The surface covered by this nanobody lay on the RNA polymerase subunit sigma-24 from the PVC group of bacteria. It was built mostly from helices, with nonpolar side chains bordered by arginines and a short connecting loop.

Target sequence: MDEYERLVDAYRKGDDTALERLVQSLRRPLYGFIYHMTEGRDDADDIFQETWRRAIRRLSRFRTGNFRAWLFRIAHNLIIDRARRNRLLTRPDEDSPDPLALLPDKRPTPDQEAIHSETARRIAEAVAALPPEQREVFVLRTQLGLSFREIAAIQKTSINTALGRMHYAIQRLRRDLLDLRPDTGQDSES

Starting nanobody: QVQLVETGGGLVQPGGSLKLSCAASGSIFGFIEVGWYRQAPGKQRELVATMYLFGGTESEDSVKGRFTISRDNAKNTVYLQMNSLKPEDTAVYYCNAHDLLDFNAEYWGQGTQVTVSS

Modelled complex:
Amino acid sequence: MDEYERLVDAYRKGDDTALERLVQSLRRPLYGFIYHMTEGRDDADDIFQETWRRAIRRLSRFRTGNFRAWLFRIAHNLIIDRARRNRLLTRPDEDSPDPLALLPDKRPTPDQEAIHSETARRIAEAVAALPPEQREVFVLRTQLGLSFREIAAIQKTSINTALGRMHYAIQRLRRDLLDLRPDTGQDSES
Amino acid sequence: QVQLVETGGGLVQPGGSLKLSCAASGSIFGFIEVGWYRQAPGKQRELVATMYLFGGTESEDSVKGRFTISRDNAKNTVYLQMNSLKPEDTAVYYCNAHDLLDFNAEYWGQGTQVTVSS
């Protein structure tokens, strides 16, 4: 039984502080995932709050397995629902400046050290340009370290499809970032 | 070509602390993931902790709360702070990384010995 499942069990047994610890331990990775999958800080904040609201409401019904994957599936569904509404009902408005510069001190942020270099900025932009299913696999893997079995469950697909999406995500990132490699003229032994 | 160099191992008493470093050499922009693994005598190599590209971390339950993974992106270095060490933590610790820009590139260090005994 992992740490998150222990906290869920403790909460069910009346330890009210266990819920707060659970939320705090998952706050940063959850927000980071949502932030990378949405197009605006306001959307990310809304989805983050709604994910937790639904998770807490349904916590007594969480059966077994991986709590983290269960939570992120709730976020996944909300992201998909928001994207469908935006495509059908509204046009995207022009965004404000750098979203990380605008995030309040109480909200979790992505790794700010990764944003402070030109290379990190280029990687973040390239990730944002990935197709949604590929971007999601990449972010779930690199933000949370979910297994491809867990990622496939979140995406409602096969493990082989999730692996393929990761493969194509890396290939696109390599093409988009090729100019950042200082000695790309010589291949290493494959 | 990236090379990984682990440092910081040694002999320590139970309850003590060590800080391991995994420094990457060569030209690289970041790792999709960097992991610390350990292998005790007669056992299989096992994952201990992972640092991901976007700052996510994960630790095995047996070391959670005692071991903390962190990084310095400017130095391409990942650290493993090990506190409250137990004899069961005795192992060779290896750094492993997957490079974002070099598809299929997986790198392993040579390992650093950690021994916890009185």

All structures were models, and each verdict on whether a mutation strengthened, weakened or maintained binding came from computation rather than measurement. Residues are numbered sequentially along each chain, not by an antibody scheme.

At the outset, the binder's CDR1 loop touched target Thr119, Ile123 and Ile170, CDR2 lay around target Phe138 and Thr142, and CDR3 ran along target Arg174, Leu177 and Arg181. This design was the first lead, and each candidate was made from the current lead and compared with it.

The first candidate changed Leu101 to Glu in CDR3, and predicted affinity fell. The leucine had packed against target Leu177 and Arg181, with a backbone hydrogen bond to the latter. Glutamate might have paired with that arginine, but no reliable binding pose emerged, suggesting that nonpolar packing mattered more here.

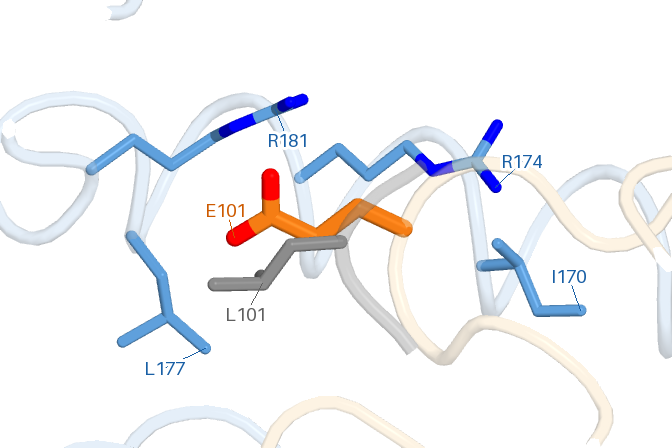
Leu101 to Glu, overlaid on the earlier pose near target Arg174, Leu177 and Arg181, with the old side chain gray, the new one orange and target residues blue. These views use one predicted model apiece and draw its polar contacts as dashes; the text follows the consensus of the predictions, so the two can differ.

Mutating Ser27 to Val in CDR1 was predicted to be harmful. The serine had made no lasting contact with the target, yet the valine variant could not be placed with confidence. The contacts did not explain this result.

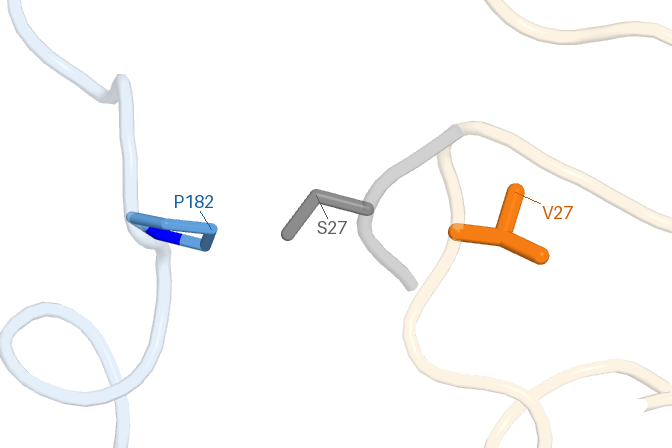
Ser27 to Val, overlaid on the earlier pose, with target Pro182.

The next candidate combined Ser27 to Tyr with two CDR3 mutations, Asp99 to Glu and Leu101 to Asn, and the predicted effect was negative. Asp99 had only grazed target Arg174, whereas Leu101 had rested on target Leu177 and Arg181. The pose became uncertain, perhaps because position 101 had again turned polar, though no single mutation could be blamed.

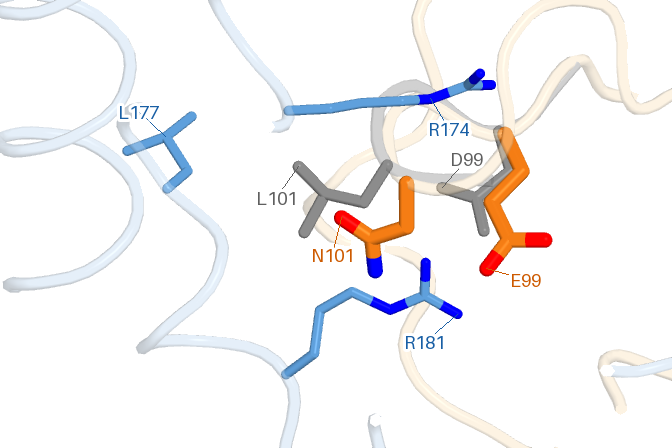
Leu101 to Asn and Asp99 to Glu, overlaid on the earlier pose beside target Arg174, Leu177 and Arg181.

Glu58 to Ser, in CDR2, was predicted to be beneficial. Both residues merely brushed target Gly145, so the local contacts offered little explanation. Elsewhere, binder Ile32 gained target Met166 and Leu101 gained target Arg174, while Phe29 lost target Thr119 and Leu100 lost target Leu173. A smaller, uncharged side chain may have let the loops settle differently. This candidate became the current lead.

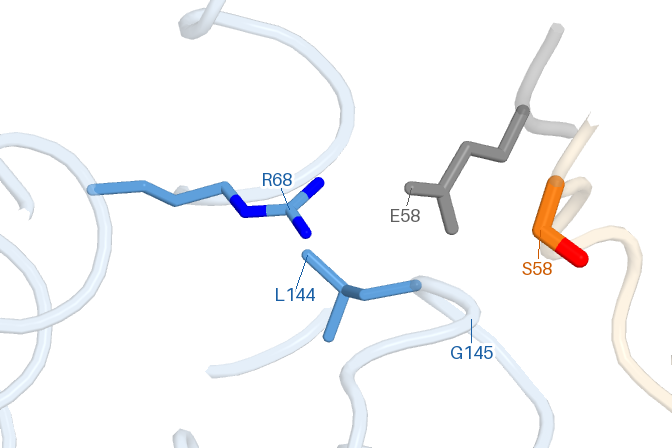
Glu58 to Ser, with target Arg68, Leu144 and Gly145.

When Leu100 in CDR3 was changed to Gln, predicted affinity fell sharply. In the current lead, the leucine sat against target Ile123 and Phe138, and the variant had no dependable pose. A polar amide was probably a poor partner for these hydrophobic side chains.

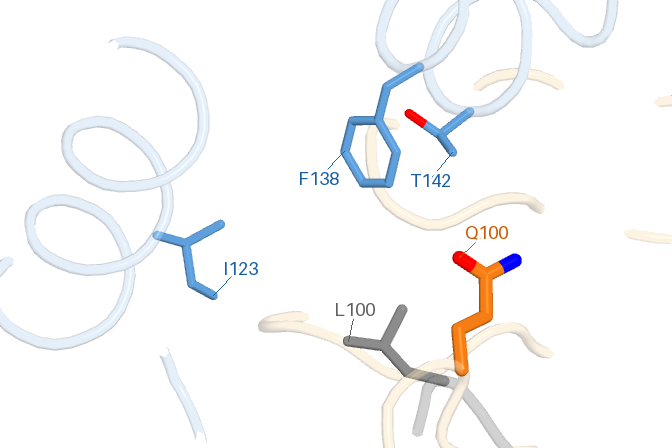
Leu100 to Gln, with target Ile123, Phe138 and Thr142.

Ile32 to Leu, in CDR1, was predicted to be strongly deleterious. The isoleucine had packed against target Met166, and its isomer gave no convincing complex. Since the two are similarly hydrophobic, the position of the side-chain branch probably mattered.

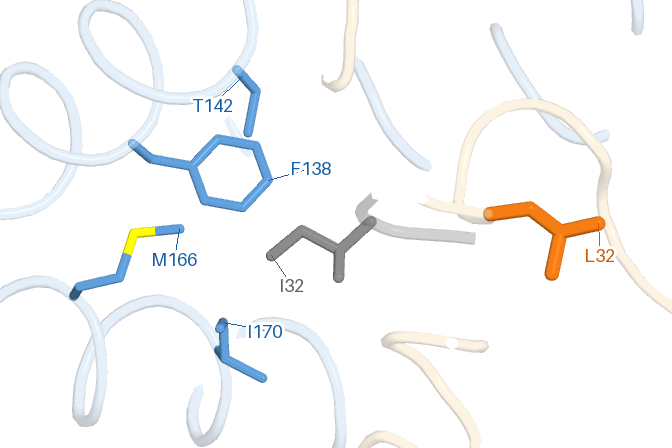
Ile32 to Leu, overlaid on the earlier pose among target Phe138, Thr142, Met166 and Ile170.

Another candidate carried Leu53 to Phe and Phe54 to Tyr in CDR2, plus Asp102 to Asn in CDR3. The predicted effect was strongly negative. Leu53 and Phe54 had both covered target Phe138 and Thr142, while Asp102 had lightly touched target Arg174. No trustworthy pose remained. Crowding in CDR2 or the lost charge could have been responsible.

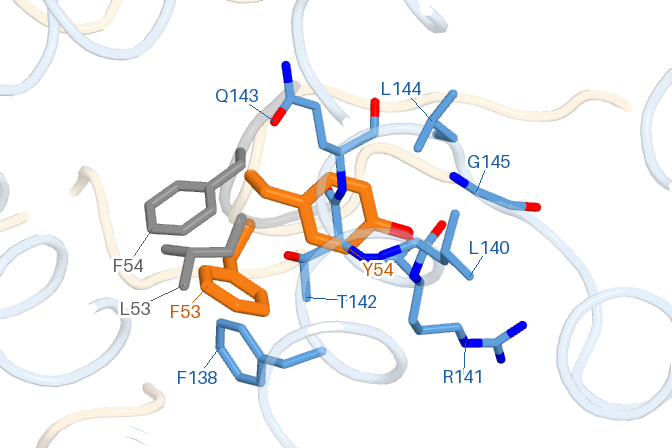
Phe54 to Tyr and Leu53 to Phe, overlaid on the earlier pose near target Phe138, Thr142 and Gln143.

Changing Gly55 to Tyr in CDR2 was predicted to be very harmful. The glycine had formed a backbone-to-backbone hydrogen bond with target Thr142, and the variant found no settled pose. Glycine permits close approach and unusual backbone angles, either of which a bulky ring may have prevented.

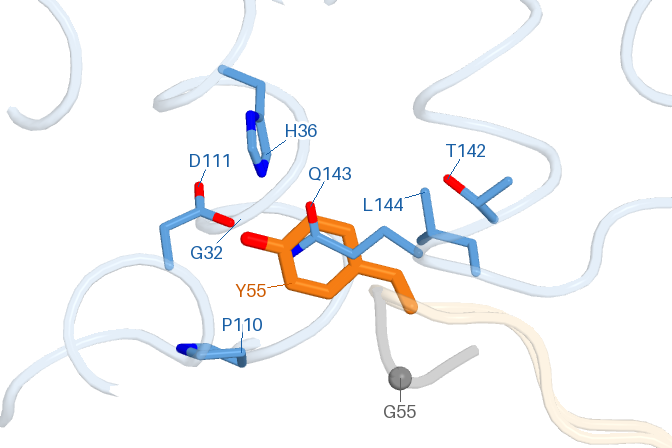
Gly55 to Tyr, overlaid on the earlier pose near target His36, Thr142, Gln143 and Leu144.

With Phe103 to Pro in CDR3, predicted affinity rose. The phenylalanine had leaned on target Ile170, whereas the proline packed against target Arg174. Binder Ile32 and Leu101 lost their respective contacts with target Met166 and Arg174. Proline restricts the backbone, so the gain may have come from a better-held loop. The new lead carried Ser58 and Pro103.

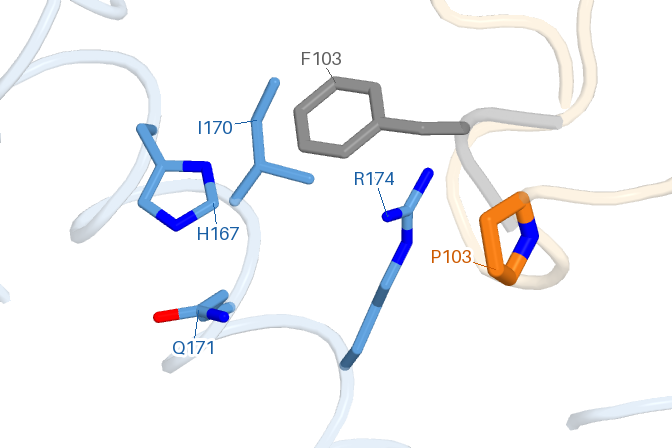
Phe103 to Pro, with target His167, Ile170, Gln171 and Arg174.

Tyr52 to His, in CDR2, had a large negative predicted effect. The tyrosine had lain across target Arg141, Thr142 and Gly145, but with histidine the complex could not be modelled confidently. The smaller, more polar ring probably covered this patch less well.

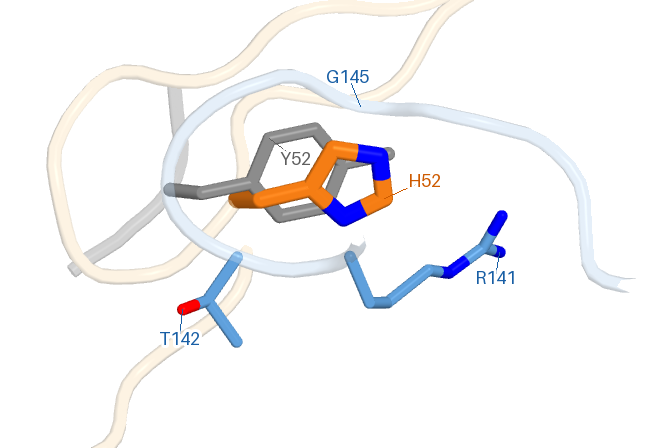
Tyr52 to His, with target Arg141, Thr142 and Gly145.

Phe54 to Tyr, now made alone, was predicted to be neutral. The tyrosine kept the packing on target Phe138, Thr142 and Gln143 and the backbone bond to Thr142, but exchanged target Ile123 and Val127 for His36. The current lead kept its phenylalanine. This tolerance hinted that the earlier combination containing Tyr54 had suffered from its other mutations, although the lead had since changed.

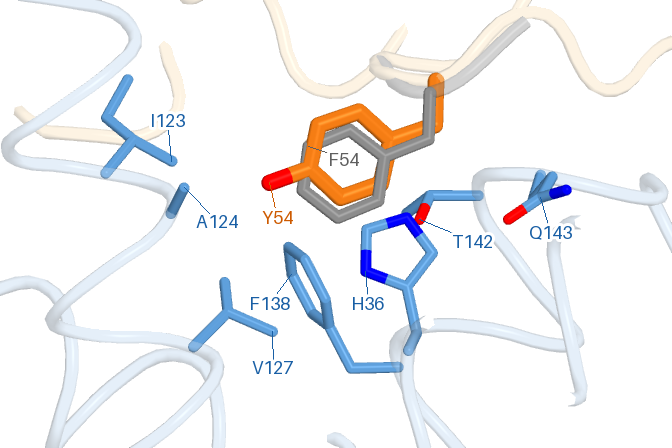
Phe54 to Tyr, with target His36, Ile123, Val127, Phe138, Thr142 and Gln143.

Predicted affinity fell steeply when Ser58 was mutated to Tyr. The serine's faint touch on target Gly145 disappeared, and the ring found no steady partner. So slight a contact hardly explained the loss, but serine had now outperformed two larger residues, suggesting a preference for a small side chain.

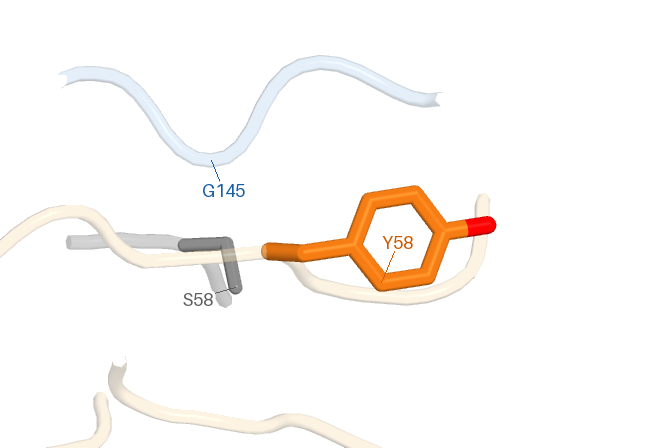
Ser58 to Tyr, with target Gly145.

Asp102 to Trp, in CDR3, was predicted to be highly deleterious. In the current lead, the aspartate formed a salt bridge with target Arg181. Tryptophan instead spread over target Arg174, Leu178, Leu180, Arg181 and Pro182, and the binder shifted. Its Phe31 gained target Ile123, Leu173 and Leu177, while Phe29 and Ile32 lost contacts. The added packing apparently could not repay the lost charge pair and the displacement.

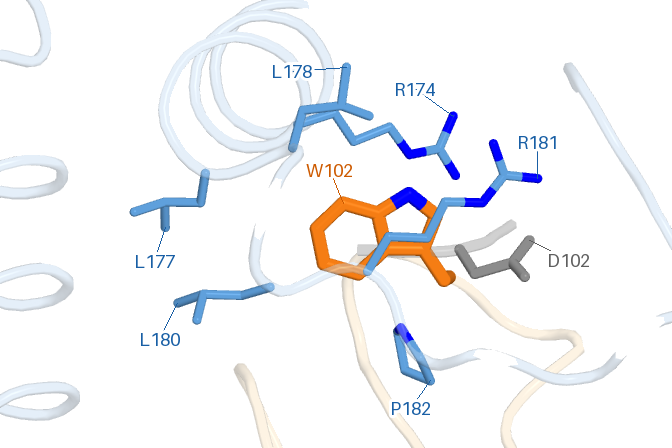
Asp102 to Trp, with target Arg174, Leu177, Leu178, Leu180, Arg181 and Pro182.

For Phe54 to Pro, the predicted effect was severely negative. The phenylalanine's broad packing around target Phe138 and its backbone bond to target Thr142 gave way to an uncertain pose. Proline lacks an amide hydrogen and constrains the chain, so it probably distorted this part of CDR2.

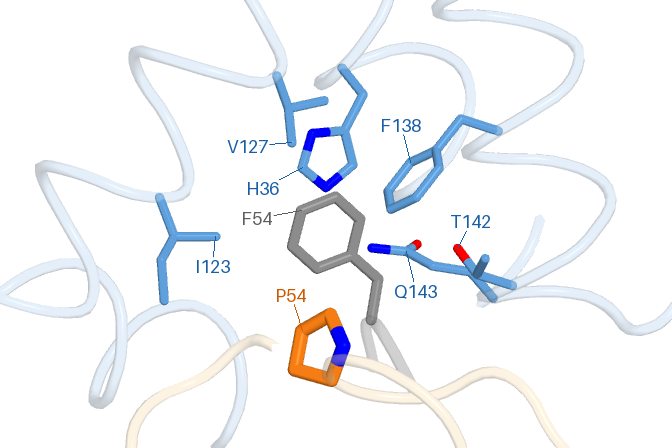
Phe54 to Pro, with target His36, Ile123, Val127, Phe138, Thr142 and Gln143.

Ile32 to Val, Gly56 to Ile and Leu100 to Phe, one in each CDR, were together predicted to be very harmful. Ile32 had touched target Ile170, and Gly56 had bonded to the backbone of target Thr142 and Gln143. Leu100 had packed on target Ile123 and Phe138, with a backbone bond to target Arg174. No credible pose was found, and any of these size changes could have spoiled the fit.

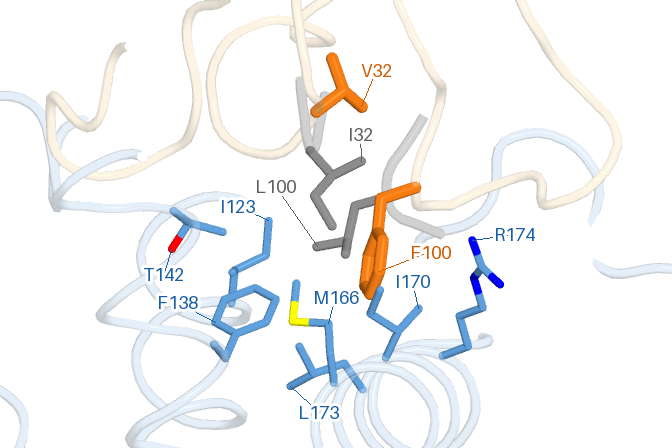
Leu100 to Phe and Ile32 to Val, overlaid on the earlier pose near target Ile123, Phe138, Ile170 and Arg174.

Ile32 to Leu was tried again, this time alongside Pro103, and predicted affinity fell sharply. The isoleucine now rested on target Ile170 rather than Met166, yet leucine again left the pose unresolved. The repeated result supported a requirement for shape as well as hydrophobicity.

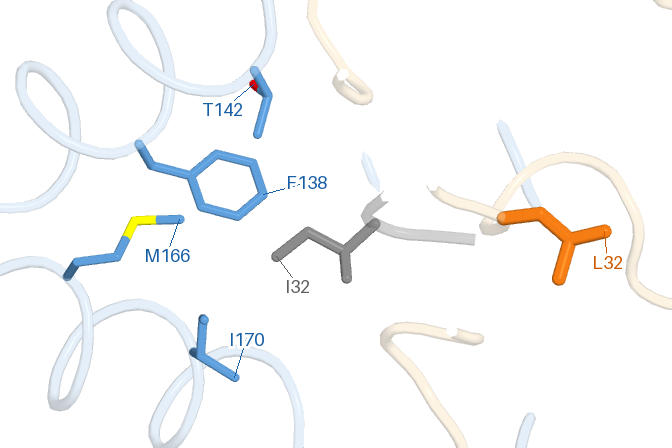
Ile32 to Leu, overlaid on the earlier pose beside target Phe138, Thr142, Met166 and Ile170.

Asp99 to Leu, in CDR3, was predicted to be deleterious. A glancing contact with target Arg174 became an equally faint one with target Pro182. Binder Leu101 took over the backbone bond to Arg174 from Leu100 and gained target Leu173, and Ile32 reached target Thr142. However, binder Pro103 left Arg174 and Phe29 left target Ile123. The aspartate may have acted mainly by organizing its loop.

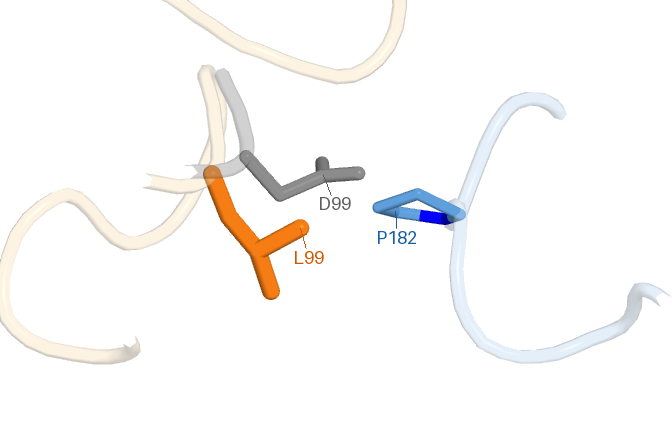
Asp99 to Leu, with target Pro182.

A candidate joining Gly30 to Leu in CDR1 with Tyr52 to Phe and Phe54 to Leu in CDR2 was predicted to be helpful. Leu30 packed on target Ile123, where glycine had made no steady contact. Phe52 kept the tyrosine's partners, and Leu54 gave up target Ile123 and Val127 while retaining Phe138, Thr142, Gln143 and the backbone bond.

The pose shifted, with binder Ile32 moving from target Ile170 to Phe138 and Leu101 regaining target Arg174, while Phe29 lost target Ala120 and Leu53 lost target Thr142. The new hydrophobic contact plausibly contributed, but the mutations were not tested separately. All three were carried forward.

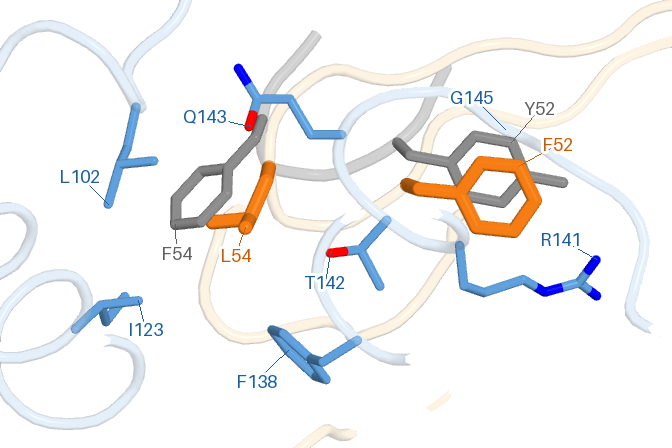
Phe54 to Leu and Tyr52 to Phe, with target Ile123, Phe138, Arg141, Thr142, Gln143 and Gly145.

That candidate was the best overall, differing from the start by Leu30, Phe52, Leu54, Ser58 and Pro103. It was predicted to bind far better than the starting nanobody, although its modelled interface was only moderately confident.

Final nanobody: QVQLVETGGGLVQPGGSLKLSCAASGSIFLFIEVGWYRQAPGKQRELVATMFLLGGTSSEDSVKGRFTISRDNAKNTVYLQMNSLKPEDTAVYYCNAHDLLDPNAEYWGQGTQVTVSS

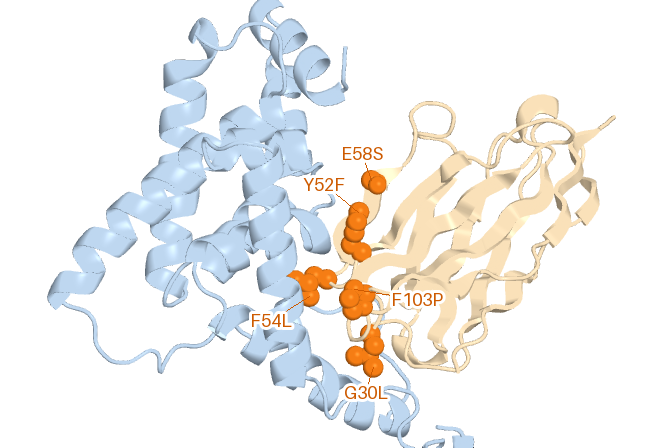
The whole final complex, with the target pale blue, the binder pale orange and the side chains that differ from the start as orange spheres.

Against this target, the predictions favored nonpolar side chains of suitable shape around a close backbone pairing. Binder Ile32, Leu53 and Leu54 covered target Phe138, with Leu30 on target Ile123. Position 52 suited Tyr or Phe over target Arg141, Thr142 and Gly145. Position 54 accepted Phe, Tyr or, in combination, Leu, while its backbone and those of Gly55 and Gly56 bonded to target Thr142. In CDR3, the models favored Leu101 along target Arg174, Leu177, Leu180 and Arg181, and Pro103 against Arg174. They also favored keeping Ser27, Asp99, Leu100 and Asp102, although these were not among the main final contacts, and a small residue at 58.

The changes to avoid, according to the predictions, were polar replacements for Leu100 or Leu101, leucine at 32, histidine at 52, proline at 54, and bulky rings at 55, 58 or 102.